Designing a minibinder for a DUF4878 domain-containing protein

The target was a DUF4878 domain-containing protein from Prevotellaceae.

Target sequence: MRKLLYFPVLILALACTSAPDAGELAAVAAKGCYDLLIEGKYDDYVAGRYTPDSIPDSYREQLVTNAKMFAGQQQDEHRGIKEVRIVNAKADTARHTAQVFLVFSYGDSTSEEVMVPMVEHRGVWKMK

Starting binder sequence: SREKIEKILIEIMKELFKEIMKLSKEMRKSGNSEKNRKKKKIVKILQSLLSITQDLMIILLEND

Modelled complex:
Amino acid sequence: MRKLLYFPVLILALACTSAPDAGELAAVAAKGCYDLLIEGKYDDYVAGRYTPDSIPDSYREQLVTNAKMFAGQQQDEHRGIKEVRIVNAKADTARHTAQVFLVFSYGDSTSEEVMVPMVEHRGVWKMK
Amino acid sequence: SREKIEKILIEIMKELFKEIMKLSKEMRKSGNSEKNRKKKKIVKILQSLLSITQDLMIILLEND
Repeated sequence: MRKLLYFPVLILALACTSAPDAGELAAVAAKGCYDLLIEGKYDDYVAGRYTPDSIPDSYREQLVTNAKMFAGQQQDEHRGIKEVRIVNAKADTARHTAQVFLVFSYGDSTSEEVMVPMVEHRGVWKMK
Repeated sequence: SREKIEKILIEIMKELFKEIMKLSKEMRKSGNSEKNRKKKKIVKILQSLLSITQDLMIILLEND
């Protein structure tokens, strides 16, 4: 039946439409999360972190509080993160993980390179 | 039990957070850069422990 052959071909076509480079996708996701943190959108920042699909509200609120604390620490130590740049990323597609390297540019005119471990969950890259 | 472990992990996270917040507040009030350097190192260690605790919490929740 042509429709049965069509269905396997559709699946193969989806597999053959190569996804963008996994490391690049992970890097964009990591930078996007830190851009949200810089903007003070801590709930959205936490949504970019990996959690199981259902978590207790108290745990989620603790994650939001931790994000606020991190931002406060960066403000106290460095006058805040002002810009985040992608340096590099290395993906392990078999393990659905990546290492993303970012540079934080601080308000005190210093910078710091950080490595952000990433996981892919349901096709979406999340920060560990 | 699993529920007991979850409560312990959340309590550890809360205590680590409290200590980090305490040290951060002390650094904001103090202008002494040498004292603040030591507190920065302690805060980084506490943040690493918090991250490990969060990882353990994730593992526990995934196996629920």

All the structures and binding outcomes here were predicted by computation; none was measured in a laboratory.

1. We begin with the I10L variant, whose predicted binding was on par with that of the start. The edit rearranged the branching of a hydrophobic side chain in the binder's first helix. Neither version could be placed reliably on the target, and the starting sequence remained the working design.

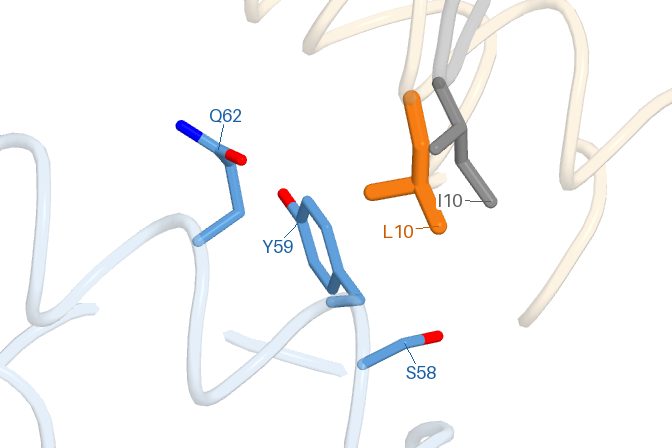
I10L is shown with target Ser58, Tyr59 and Gln62, with the old side chain gray, the new one orange and target residues blue. Dashes in these pictures mark polar contacts in a single prediction; a bond that most other predictions lack is treated as absent in the text.

2. Here K41R and Q47M kept predicted binding about steady. Both lay in the second helix, where one preserved a positive charge and the other traded a polar amide for a hydrophobic chain. The binder's position stayed uncertain, and neither edit was kept.

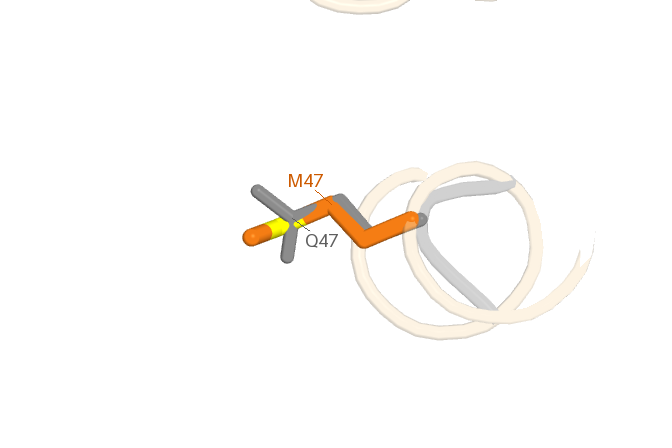
Q47M is shown with the old binder laid onto the new pose and no target residue near enough to draw.

3. The binder was next changed by M27R, and what followed for predicted binding was essentially no net effect. Adding this positive charge to the first helix did not by itself produce a well-defined complex, so the working design stood.

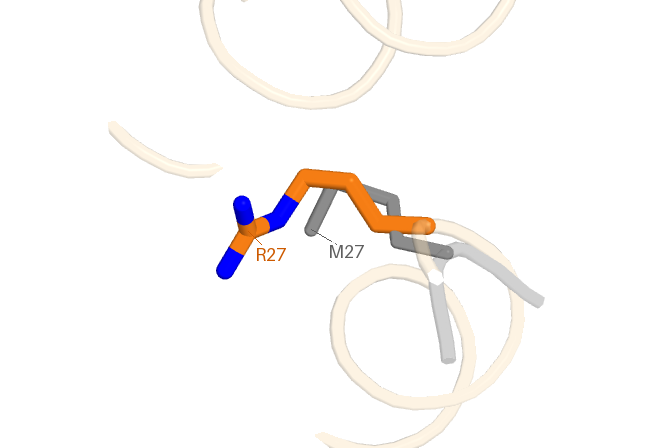
M27R is shown with the old binder superimposed on the new pose and no target residue within drawing range.

4. With Q54W, the target was expected to be held more weakly. A polar side chain on the second helix became a large aromatic one. Its bulk may have been hard to accommodate, but without a trustworthy structure that was only a guess. The edit was dropped.

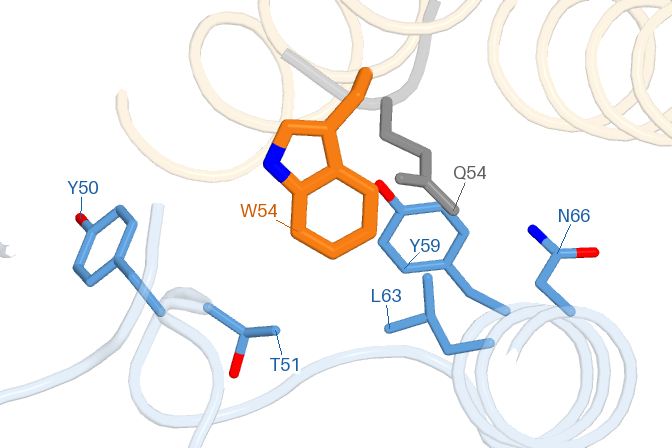
Q54W is shown with target Tyr50, Thr51, Tyr59, Leu63 and Asn66.

5. When the binder took on I58L, the result was no real change in modelled binding. Leucine kept the size and hydrophobic character of this second-helix position, and the binding mode remained unresolved. The working design kept Ile58.

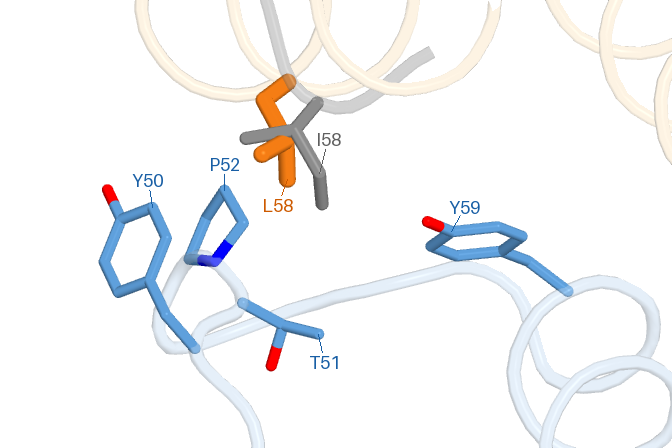
I58L is shown with target Tyr50, Thr51, Pro52 and Tyr59.

6. The variant assessed next carried M13W, K14Q, L50E and E62M, and its predicted binding was weaker than that of the working design. The first helix gained bulk and lost a positive charge, while the second had a negative charge moved along it. No dependable contacts were available to explain the loss, and all four edits were set aside.

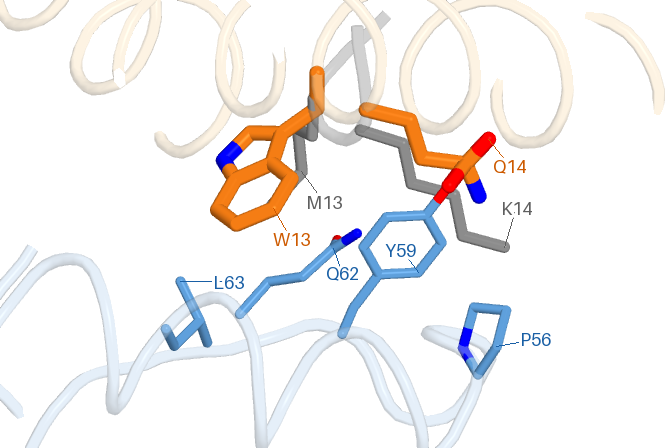
M13W and K14Q are shown with target Pro56, Tyr59, Gln62 and Leu63, with the old binder laid onto the new pose.

7. Here K14N, F17E, I20T and S24D lowered computed binding. Together they made one stretch of the first helix more acidic and less hydrophobic. That could have removed useful packing surface or destabilized the helix, although the complex was too uncertain to tell. The working design was unchanged.

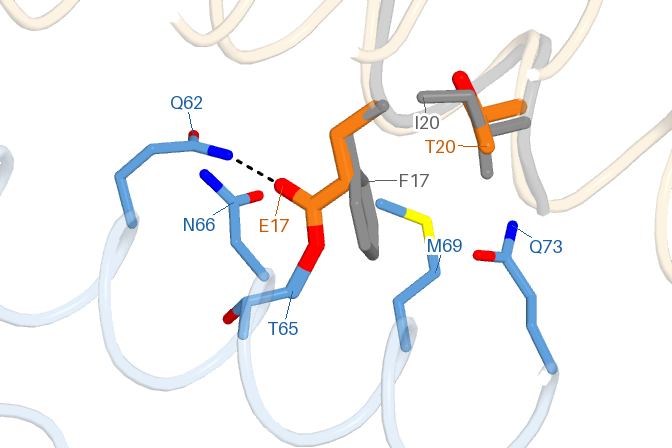
F17E and I20T are shown with target Gln62, Thr65, Asn66, Met69 and Gln73.

8. The binder was then changed by M21E, with little net effect on predicted binding. A flexible hydrophobic residue in the first helix became acidic, but the binder still had no clear place on the target. The edit was not retained.

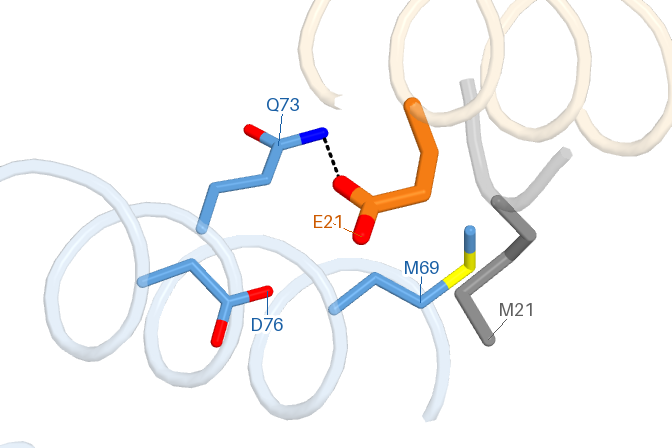
M21E is shown with target Met69, Gln73 and Asp76.

9. With M21F, the target was expected to be held about equally tightly. An aromatic ring offered a broader, stiffer surface at the same position, yet it did not settle how the proteins met. The binder kept Met21.

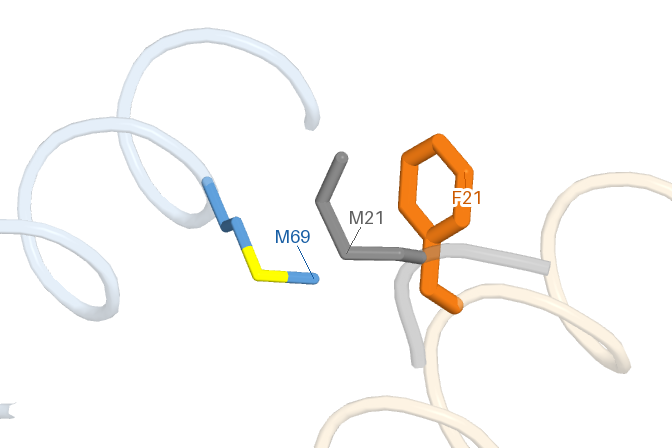
M21F is shown with target Met69.

10. When the binder took on M21Q, the result was no appreciable change in predicted binding. An acid, an aromatic ring and now a neutral amide had all left the complex ill-defined, suggesting that position 21 alone was not the limitation. The working design was still the starting sequence.

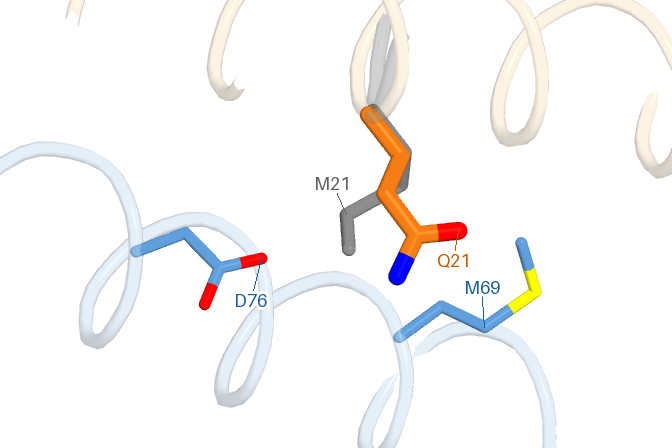
M21Q is shown with target Met69 and Asp76, with the old binder overlaid on the new pose.

11. Next came the variant combining M27R and I58T, whose predicted binding was stronger than that of the working design. A credible interface emerged: binder Arg27 formed a salt bridge with target Glu77, and binder Thr58 nestled against target Tyr50 and Pro52. Because M27R alone had changed little, I58T evidently mattered, though it may have needed the arginine too. Leucine had not helped at position 58, so threonine's smaller size or greater polarity may have suited this target loop. The variant became the working design.

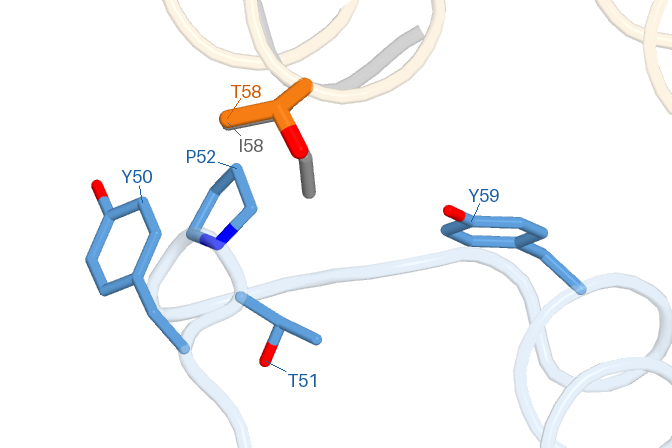
I58T is shown with target Tyr50, Thr51, Pro52 and Tyr59.

12. Here E6D, F17L, M21G and E62L lowered predicted binding. Binder residue 6 only grazed target Pro56 in either form. Binder Phe17 had rested against target Asn66, Met69 and Phe70, whereas leucine reached Thr65 in place of Phe70. Binder Met21 had covered target Met69, Gly72 and Gln73, but glycine, which also tends to destabilize helices, scarcely reached Met69. Binder Leu62 still lay against target Tyr50 and Pro52 but could not make glutamate's hydrogen bond to Tyr50. Elsewhere, binder Met13 and Gln54 gained contacts, while binder Ser24 lost its hydrogen bond to target Gln73 and binder Thr58 left target Pro52. The losses plausibly outweighed the gains, but no single edit could be blamed, and none was kept.

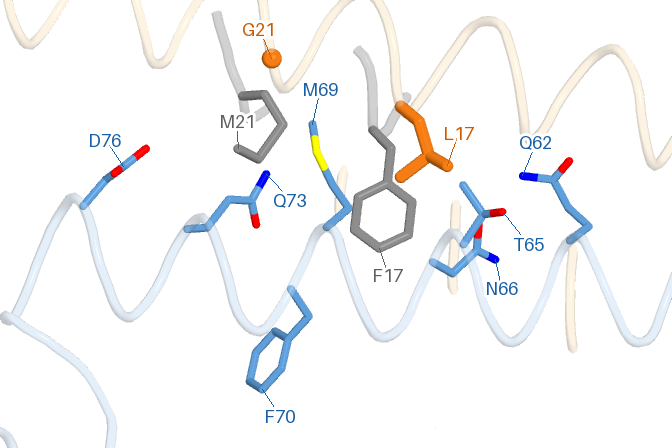
F17L and M21G are shown with target residues including Thr65, Asn66, Met69, Phe70 and Gln73.

13. The binder was changed by E6V, K14L, K44H and M57W, and what followed was a severe impairment of predicted binding. Previously, binder Lys14 had leaned on target Gln62 and binder Met57 on target Tyr59. Binder Glu6 had just brushed target Pro56, and binder Lys44 had no consistent partner. After the edits, the complex could no longer be modelled reliably. Tryptophan may have crowded target Tyr59, but that edit was never tested alone. The working design stayed as it was.

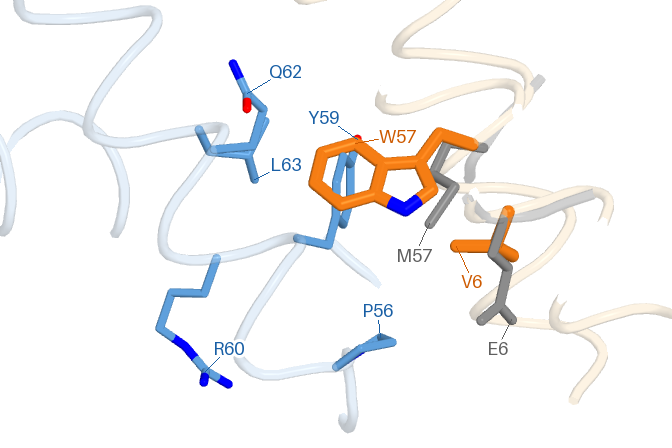
M57W and E6V are shown with target Pro56, Tyr59, Arg60, Gln62 and Leu63, with the variant laid onto the earlier design's pose.

14. With F17W, the target was expected to be held far more tightly. Binder Trp17 preserved phenylalanine's packing against target Asn66, Met69 and Phe70, extended it to Gln73, and added a hydrogen bond to Asn66. Binder Met13 also picked up target Gln62, and the hydrogen bond to target Gln73 passed from binder Ser24 to binder Gln47. This gain belonged to a single edit, probably because the indole ring offered both a wider surface and a hydrogen-bond donor to a partly polar patch. The variant became the working design.

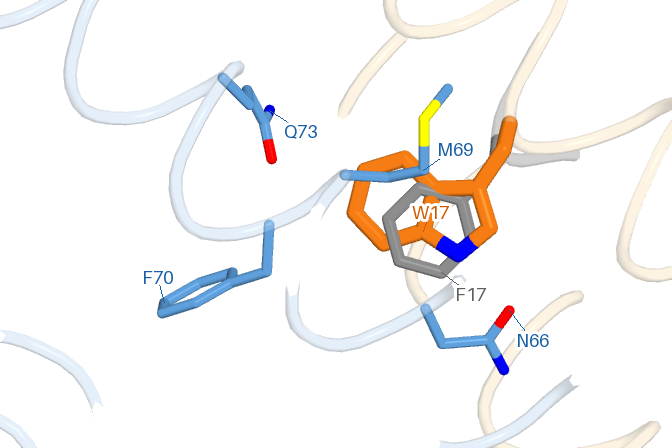
F17W is shown with target Asn66, Met69, Phe70 and Gln73.

15. When the binder took on I10N, M13E, W17V and R28Y, the result was a large loss of predicted binding. Binder Ile10 had packed against target Ser58, Tyr59 and Gln62, with binder Met13 sharing Tyr59 and Gln62, and both positions now became polar. Valine removed the ring and hydrogen bond of binder Trp17, while tyrosine removed the charge that paired binder Arg28 with target Asp76. The binder no longer had a clear placement, perhaps because so much of its first helix was altered at once. These effects could not be separated, and the variant was discarded.

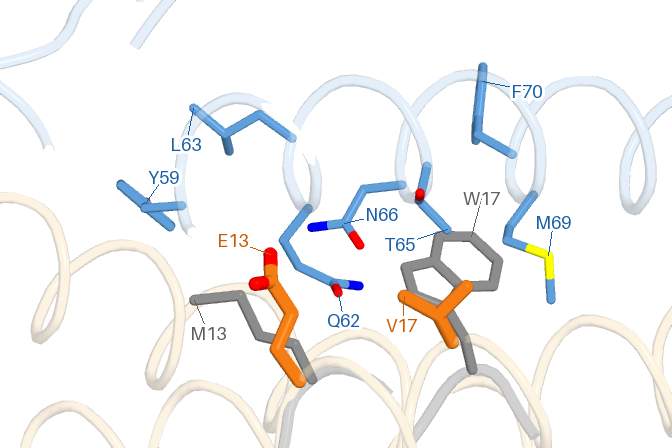
W17V and M13E are shown with target residues including Tyr59, Gln62, Asn66, Met69 and Phe70, with the variant overlaid on the earlier design's pose.

16. Then came the variant carrying W17V, M21L, S51K and Q54E, whose predicted binding was stronger than that of the working design. Binder Val17 and Leu21 touched only target Met69, giving up the wider reach of their predecessors. Binder Gln54 had merely skimmed target Tyr59, Leu63 and Asn66, whereas Glu54 formed a salt bridge with target Arg49, packed against Leu63 and hydrogen-bonded to Asn66. Binder Ser51 had lacked a regular partner, and its replacement, lysine, brought a potentially repulsive charge near target Arg49. Elsewhere, binder Ile20 gained packing with target Met69, binder Ser24 regained its hydrogen bond to target Gln73, and binder Lys40 paired with target Glu77. Binder Lys14 and Arg28 lost packing with target Gln62 and Asp76, respectively, and binder Gln47 lost its hydrogen bond. The interactions of Glu54 may have helped offset the missing tryptophan, but no edit was isolated. All four were carried forward.

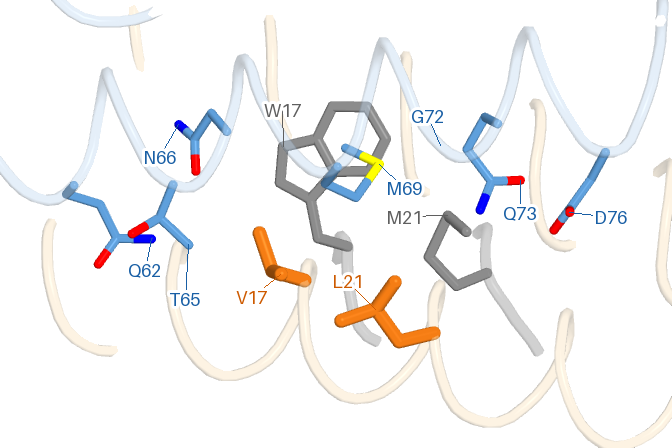
W17V and M21L are shown with target residues including Thr65, Asn66, Met69, Gly72 and Gln73.

That last variant was the best overall, with far better predicted binding than the start and a confidently modelled interface. Relative to the starting binder, it carried F17V, M21L, M27R, S51K, Q54E and I58T.

Final binder sequence: SREKIEKILIEIMKELVKEILKLSKERRKSGNSEKNRKKKKIVKILQSLLKITEDLMTILLEND

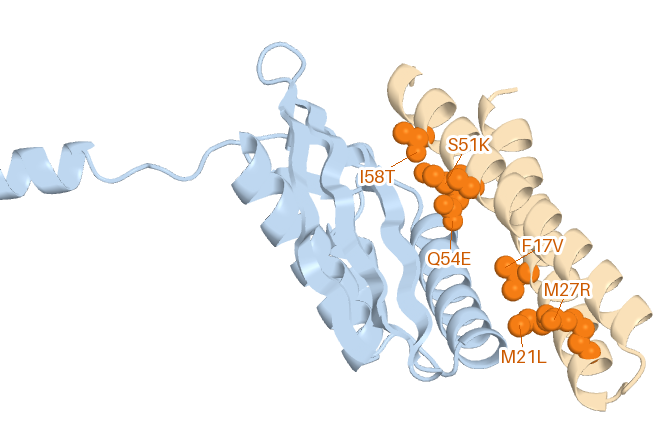
The whole final complex is shown with the target pale blue, the binder pale orange and side chains that differ from the start as orange spheres.

So what did this target want from a binder? The predictions favored hydrophobic side chains around two target residues: binder Ile10, Met13, Met57 and Leu61 around Tyr59, and binder Val17, Ile20 and Leu21 around Met69. At binder position 17, tryptophan was far better than phenylalanine in a direct comparison, yet valine served when accompanied by other edits. Both the tryptophan design and the final one hydrogen-bonded to target Asn66, which may have mattered more than which binder residue supplied the bond.

Along the target's loop, the predictions favored a design with a small threonine at binder position 58 against Tyr50, a glutamate at 62 hydrogen-bonding to that tyrosine, and a glutamate at 54 pairing with Arg49. At the other end of the site, binder Ser24 hydrogen-bonded to target Gln73, and positive side chains met the target's acids: binder Arg27 and Lys40 at Glu77, and binder Arg28 at Asp76. Binder Lys51, beside a like charge, was tolerated but never shown to help.

The predictions disfavored tryptophan at binder position 54. They also went against combinations that made the first helix's hydrophobic face polar, removed the charge at 28, put glycine at 21 and leucine at 62, or placed tryptophan at 57, although those warnings came from groups of edits and were less certain for any one position.